The starting design is a 66-residue, three-helix minibinder set against the 50S ribosomal protein L44e from Thermoprotei. All structures and outcomes described here are computed, and none has been measured.

Target sequence: MARKNCELCRNHRARWLVEIRDTKRGKKFKARICGICKWKLWPSPRKTKDLIIVRVITNVRGYRRRITQPHISKHGQRGR

Starting design: SEEDDLMDLIEIVEYVLGISFDEAEEIARRVLRKILRYVRRNGLSVSSIPYEEILDFIREVLRERA

In silico complex, binder last:
Amino acid sequence: MARKNCELCRNHRARWLVEIRDTKRGKKFKARICGICKWKLWPSPRKTKDLIIVRVITNVRGYRRRITQPHISKHGQRGR
Amino acid sequence: SEEDDLMDLIEIVEYVLGISFDEAEEIARRVLRKILRYVRRNGLSVSSIPYEEILDFIREVLRERA
């Protein structure tokens, strides 16, 4: 039903396809996740986690919200 | 990319503060600028910043606006 939603939290739009290691089972699996879960599951030297991201495979395209264009700067005519 | 980092931060700010996308974008841009400055000065990468420190940056931005 919520195929566009994050497979871990189920509350936000998925924007990343990642590979995750389940450290307790020693197995890896792929998941579509939101930006919040991506940052929460990112490897941390201070904390071991049951699930950690081992790589980001791709950005999940197809959802864009309008964002405000940054001011033109010395870096060129436009940002990305 | 920087745009992708910004989108992640907007989602985090929306979630943490329970505010609109437009309000969250304003805060997230300031947070991202602080993060970029911090990582450049210390020879780090954005990906090295743990989620808990992102929350600290958000709180810092909120104090500056108050």

The binder's first helix lies across the target's R15, W16, I36 and W39. Binder D8 forms salt bridges with target R15 and K38, binder E11 also pairs with R15, and binder I12 rests on I36 and W39. The second helix reaches the target loop around R65 and I67 through F21 and E25. Binder S47 meets target W42, while the third helix brings Y51 and I54 against target W39.

## Variant 1: D5E, M7E and P50E

The combination of D5E, M7E and P50E is worth a look, because it is predicted to improve binding. Binder M7 only packs against target R15 and I67, whereas E7 keeps I67 and forms a salt bridge with R15. Binder P50 grazes target S44, but E50 hydrogen-bonds to it and pairs with target K49. Binder position 5 still just brushes target W39.

Elsewhere, binder E52 gains a salt bridge with target K47, and the hydrogen bond to target W39 passes from binder D8 to the backbone of I49. Added acids plausibly suit this basic surface, though no single change can be credited. All three enter the working design.

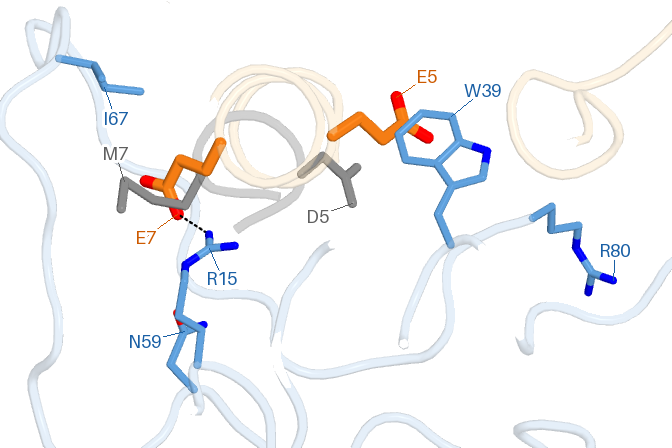
M7E and D5E near target R15, W39 and I67, with old side chains in gray, new ones in orange and target residues in blue. Throughout, dashed lines are the polar contacts of just the one model drawn; the text counts only contacts that most of the models share.

## Variant 2: I12V and E25V

With I12V and E25V, the modelled complex seems about as tightly bound. The shorter valine at binder position 12 keeps target I36 but no longer reaches W39. Binder V25 gives up target I67, which binder I10 now touches, perhaps compensating. The working design stays as it is.

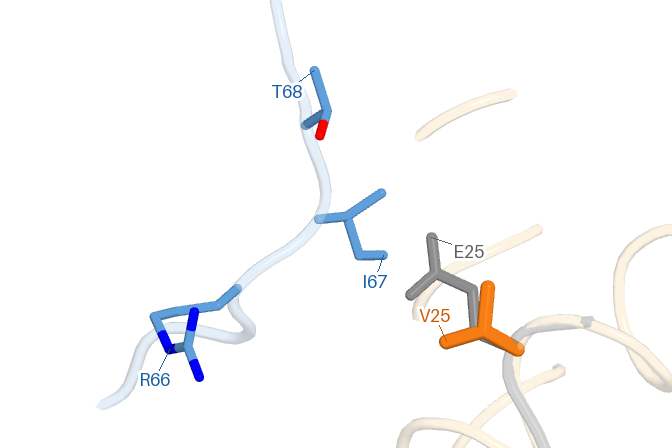
E25V beside target R66, I67 and T68.

## Variant 3: Y15E and F21L

Once Y15E and F21L are in the sequence, predicted affinity is essentially unchanged. Like the tyrosine, binder E15 lies against target H12 and I36, and it adds a hydrogen bond to H12. Binder L21 loses the phenylalanine's hold on target R65, R66 and I67, and the pose shifts. Gain and loss may cancel, and neither change is kept.

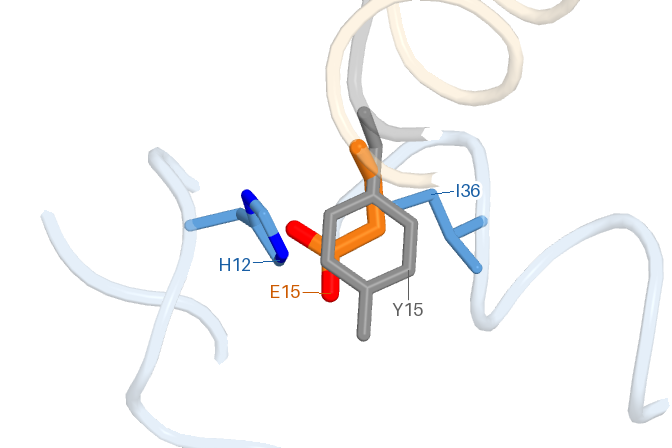
Y15E beside target H12 and I36.

## Variant 4: D4E and E53K

All told, the variant with D4E and E53K is predicted to bind far more weakly. In the working design, binder D4 rests on target W16 and binder E53 pairs with target R46. The variant has no reliable placement, so its contacts cannot be read. A lysine facing that arginine would turn attraction into repulsion, a plausible but unisolated cause. Both changes are dropped.

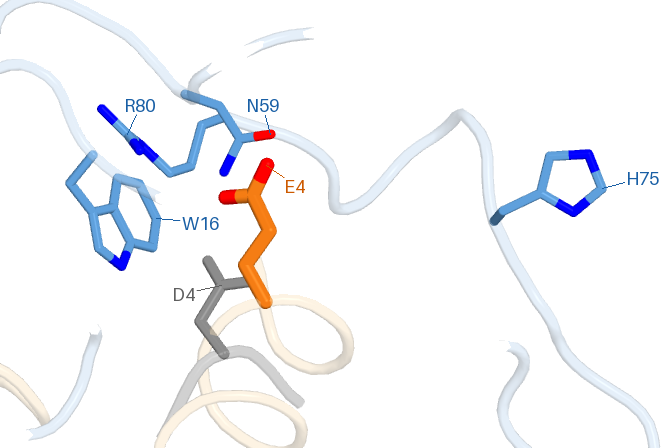
D4E with target W16, N59, H75 and R80.

## Variant 5: D4I, S47L and E53W

The set D4I, S47L and E53W is worth a look, because it sharply impairs predicted binding. Again the binder finds no dependable position. Leucine cannot make binder S47's side-chain hydrogen bond to target W42, and tryptophan cannot replace binder E53's salt bridge to target R46. Both this variant and the previous one alter positions 4 and 53, so their effects remain entangled. None is kept.

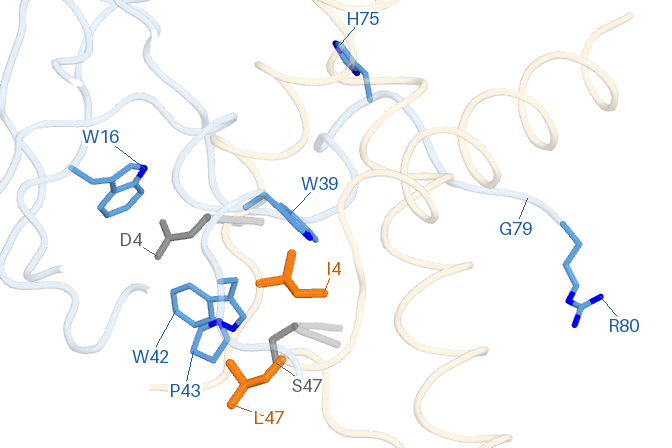
S47L and D4I with target W16, W39, W42 and P43.

## Variant 6: S45G and E50D

With S45G and E50D, the modelled complex seems more loosely bound. Binder position 45 makes no lasting contact as either residue. Binder D50 loses the glutamate's bonds to target S44 and K49 and only skims R46. The charge is the same, so reach probably matters, although glycine could also loosen the binder's loop. The working design stands.

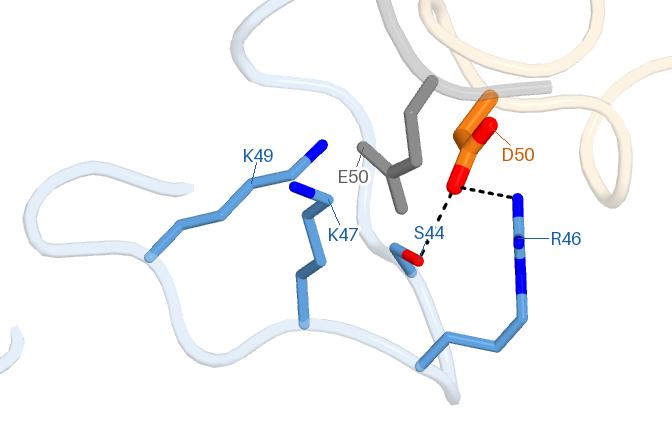
E50D near target S44, R46, K47 and K49.

## Variant 7: S47Q and I54V

Once S47Q and I54V are in the sequence, affinity is predicted to be higher. Binder Q47 lies against target W42 without the serine's hydrogen bond, and binder V54 touches target W39 as the isoleucine does. These contacts do not explain the gain. Both changes join the working design.

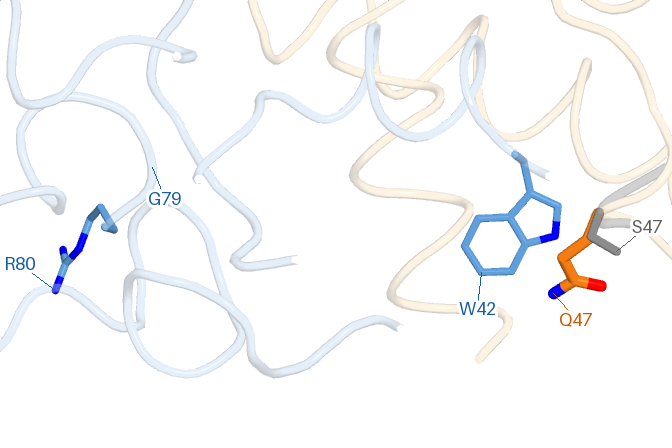
S47Q with target W42, G79 and R80.

## Variant 8: D4L and Y15S

All told, the variant with D4L and Y15S is predicted to bind more strongly. Binder position 4 leaves target W16 and, as leucine, settles against K38, W39 and W42. Two indole rings and a lysine's aliphatic stem make natural partners for a nonpolar side chain. Binder S15 gives up target I36 but hydrogen-bonds to H12.

The pose shifts too. Binder E5 takes over target W16 and pairs with R64, and the backbone of binder E3 bonds to target K38. Binder E7 loses its salt bridge to target R15 and pairs with R64 instead. Both changes are carried forward, with the credit shared.

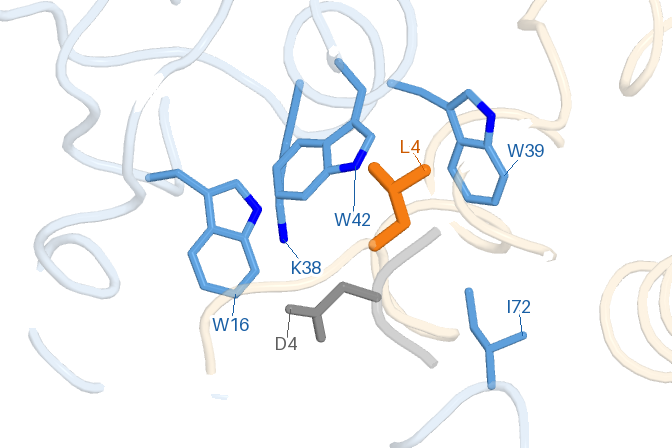
D4L among target W16, K38, W39 and W42.

## Variant 9: E5W and S45D

The pair E5W and S45D is worth a look, because it is predicted to impair binding. Binder W5 abandons the glutamate's contacts with target W16 and R64 and moves onto W39 and W42. In the shifted pose, binder L4 leaves target K38 and W39 for W16, as though displaced by the large ring. Binder D45, like the serine, stays clear of the target. Neither change is adopted.

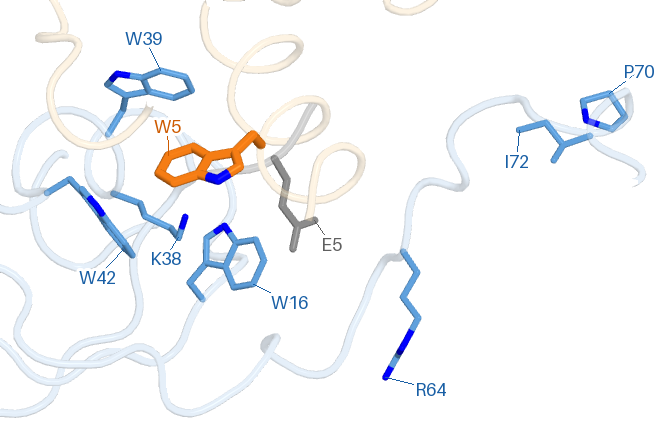
E5W with target W16, W39, W42 and R64.

## Variant 10: E7I, E11D and L36K

With E7I, E11D and L36K, the modelled complex seems much more loosely bound. Binder I7 touches target W16 but forfeits the salt bridge to R64. Binder D11 still pairs with target R15, yet loses the glutamate's hydrogen bond to the G35 backbone and its packing on C34 and I36. Binder position 36 is outside the interface before and after. The pose moves, plausibly because the first helix has lost polar anchors, and the changes are discarded.

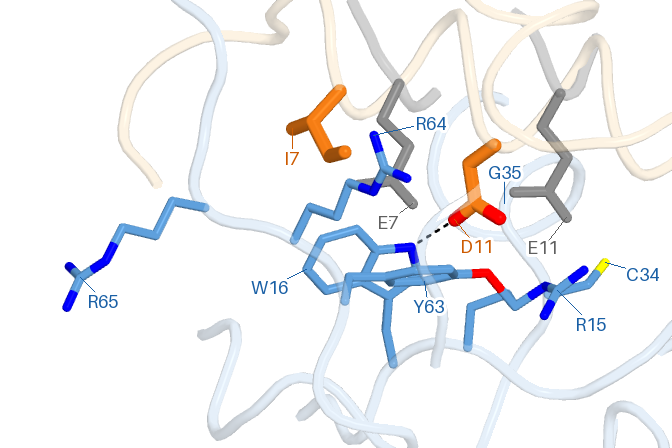
E11D and E7I with target R15, W16, C34, G35 and R64.

## Variant 11: L4I and E52D

Once L4I and E52D are in the sequence, predicted affinity is lower. Binder I4 keeps only target W39, losing the leucine's contact with K38 and W42. Binder D52 no longer reaches target K47. Each change preserves chemical character while altering shape or length, which suggests that fit matters at one or both sites. The working design is unchanged.

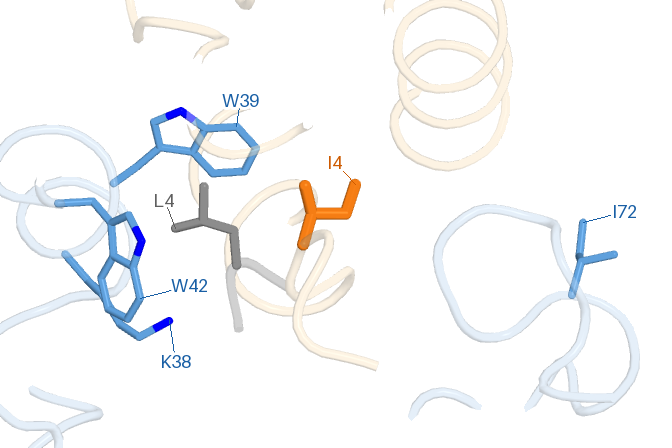
L4I beside target K38, W39 and W42.

## Variant 12: L4F and F21M

All told, the variant with L4F and F21M is predicted to bind more weakly. Binder F4 retains target W39 and W42 but loses K38, while binder M21 retains target R65 but loses I67. The pose shifts, and binder E7's salt bridge to target R64 breaks. A rigid ring may fit position 4 less well than leucine does. Neither change is kept.

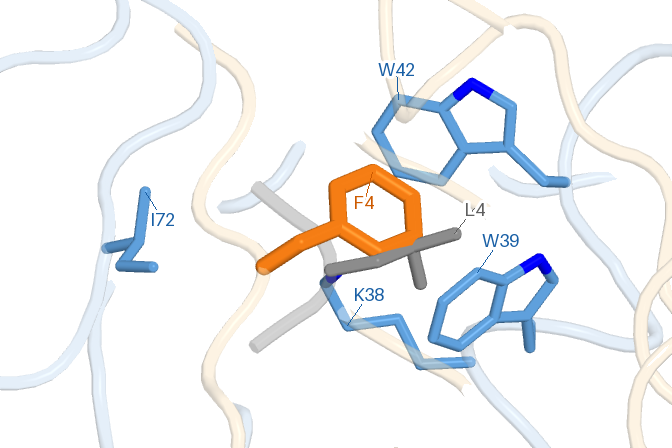
L4F beside target K38, W39 and W42.

## Variant 13: E5H and R29A

The pair E5H and R29A is worth a look, because it weakens predicted binding. Binder H5 still rests on target W16 but lacks the negative charge to pair with R64. Binder R29 only grazes the target loop from I67 to Q69, so alanine removes little direct contact. As with E5W, the lost salt bridge is a likely contributor. Both changes are set aside.

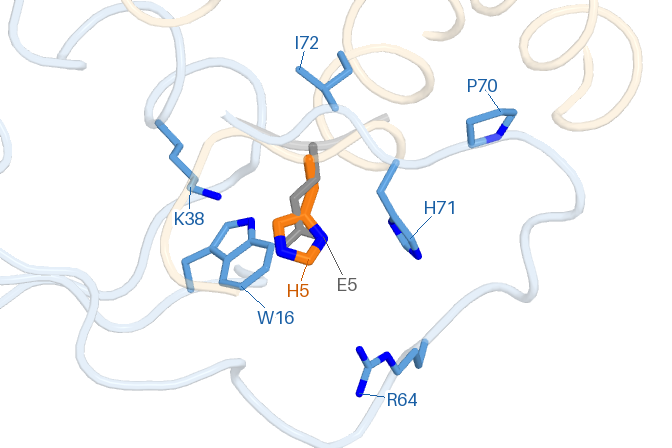
E5H with target W16, K38 and R64.

## Variant 14: L9K, I12G and F21H

With L9K, I12G and F21H, the modelled complex seems far more loosely bound. No trustworthy arrangement emerges. In the working design, binder L9 and I12 cover target W39, I12 also meets target I36, and binder F21 lies on target R65 and I67. The changes probably strip away much of this nonpolar packing, and glycine may also destabilize the first helix. None is carried forward.

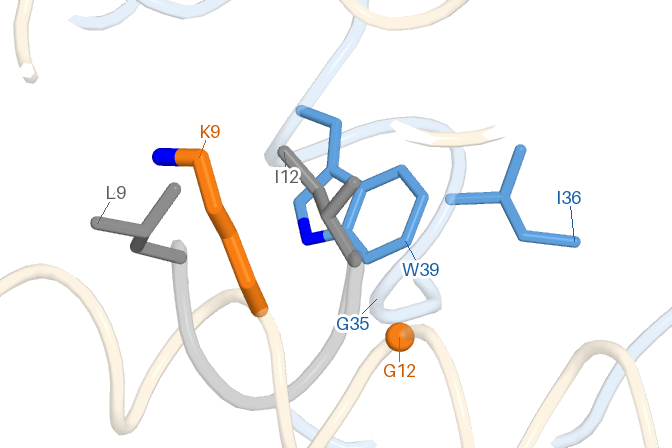
L9K and I12G facing target G35, I36 and W39.

## Variant 15: S48D and I49W

Once S48D and I49W are in the sequence, predicted affinity is much lower. Binder position 48 still lies on target P45 and bonds through its backbone to R46, and binder position 49 keeps its backbone bond to target W39. With these contacts intact, the interface offers no explanation. The working design retains S48 and I49.

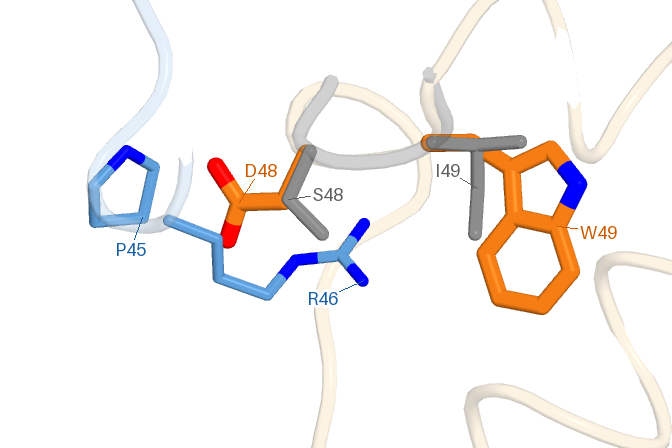
S48D and I49W near target P45 and R46.

## Variant 16: E2Q and Y51W

All told, the variant with E2Q and Y51W is predicted to bind far more weakly. Binder Q2 gains a contact with target W42, and binder W51 touches target I36 and K40 just as the tyrosine does. The pose moves, however, taking binder E5 off target W16 and binder L6 off target I67. The bulkier ring may force this rearrangement, though the lost charge could also contribute. Both changes are dropped.

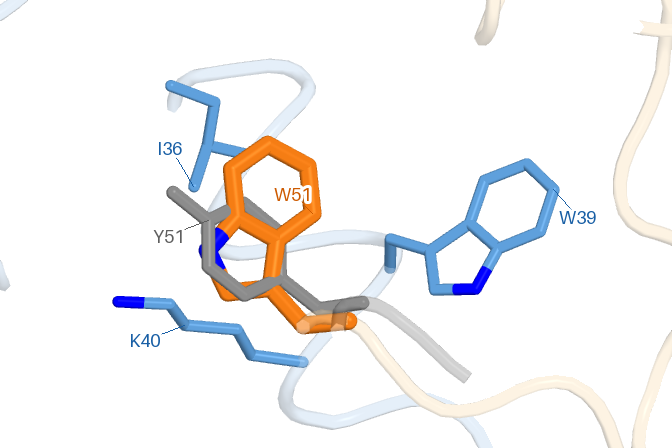
Y51W against target I36, W39 and K40.

## Variant 17: S15N and F21S

The pair S15N and F21S is worth a look, because it is predicted to impair binding. Binder N15 keeps the hydrogen bond to target H12 and adds contact with I36. Binder S21 replaces the ring's packing on target R65 and I67 with a hydrogen bond to R65, and binder E7 loses its pairing with target R64. Weaker engagement of that loop is a plausible cause. Neither change is adopted.

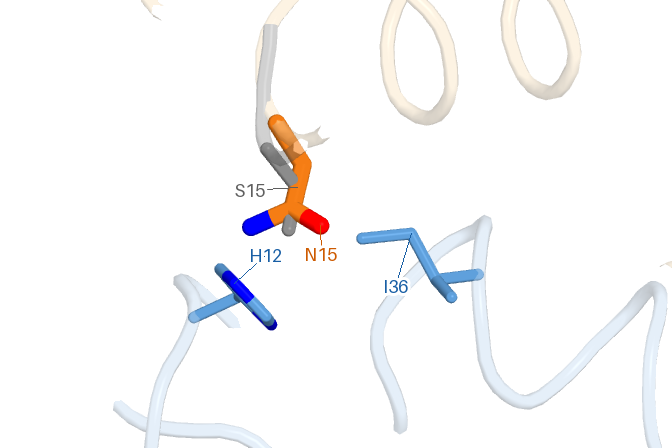
S15N beside target H12 and I36.

## The resulting design

The best design overall is variant 8, which carries D4L, D5E, M7E, Y15S, S47Q, P50E and I54V. It is predicted to bind far better than the starting design, with a confidently modelled interface.

Final design: SEELELEDLIEIVESVLGISFDEAEEIARRVLRKILRYVRRNGLSVQSIEYEEVLDFIREVLRERA

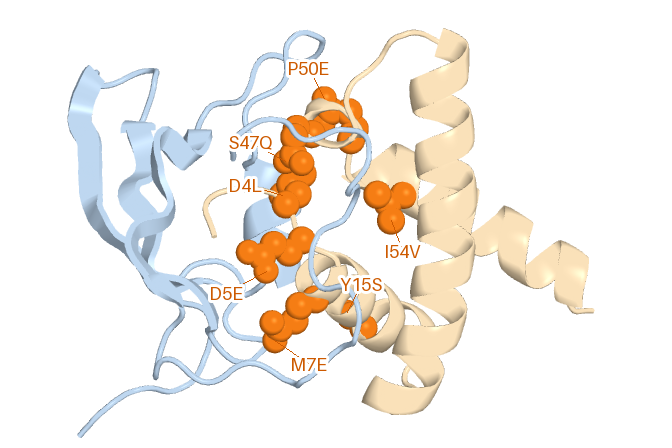
The whole final complex, with the target in pale blue, the binder in pale orange and side chains that differ from the start as orange spheres.

## What the target wants from a binder

The predictions favor a nonpolar center surrounded by acids. Binder L4, L9, I12, Y51 and V54 cover the target patch formed by I36, W39, W42 and nearby lysines. Leucine appears to fit position 4 better than isoleucine or phenylalanine. Binder F21 covers target R65 and I67, although one variant tolerates leucine there. A small polar residue at binder position 15 can bond to target H12, as Q47 does to target W42.

Around this center, binder E5 and E7 pair with target R64, D8 with K38, E11 with R15, E50 with K49, E52 with K47, and E53 with R46. Glutamate's reach seems useful, since variants with aspartate at binder position 11, 50 or 52 all lose contacts and predicted affinity.

The predictions argue against removing or reversing these charges, stripping nonpolar cover from target W39, and placing tryptophan at binder position 5, 49, 51 or 53. Every change is tested alongside others, so each preference for a single position remains an inference.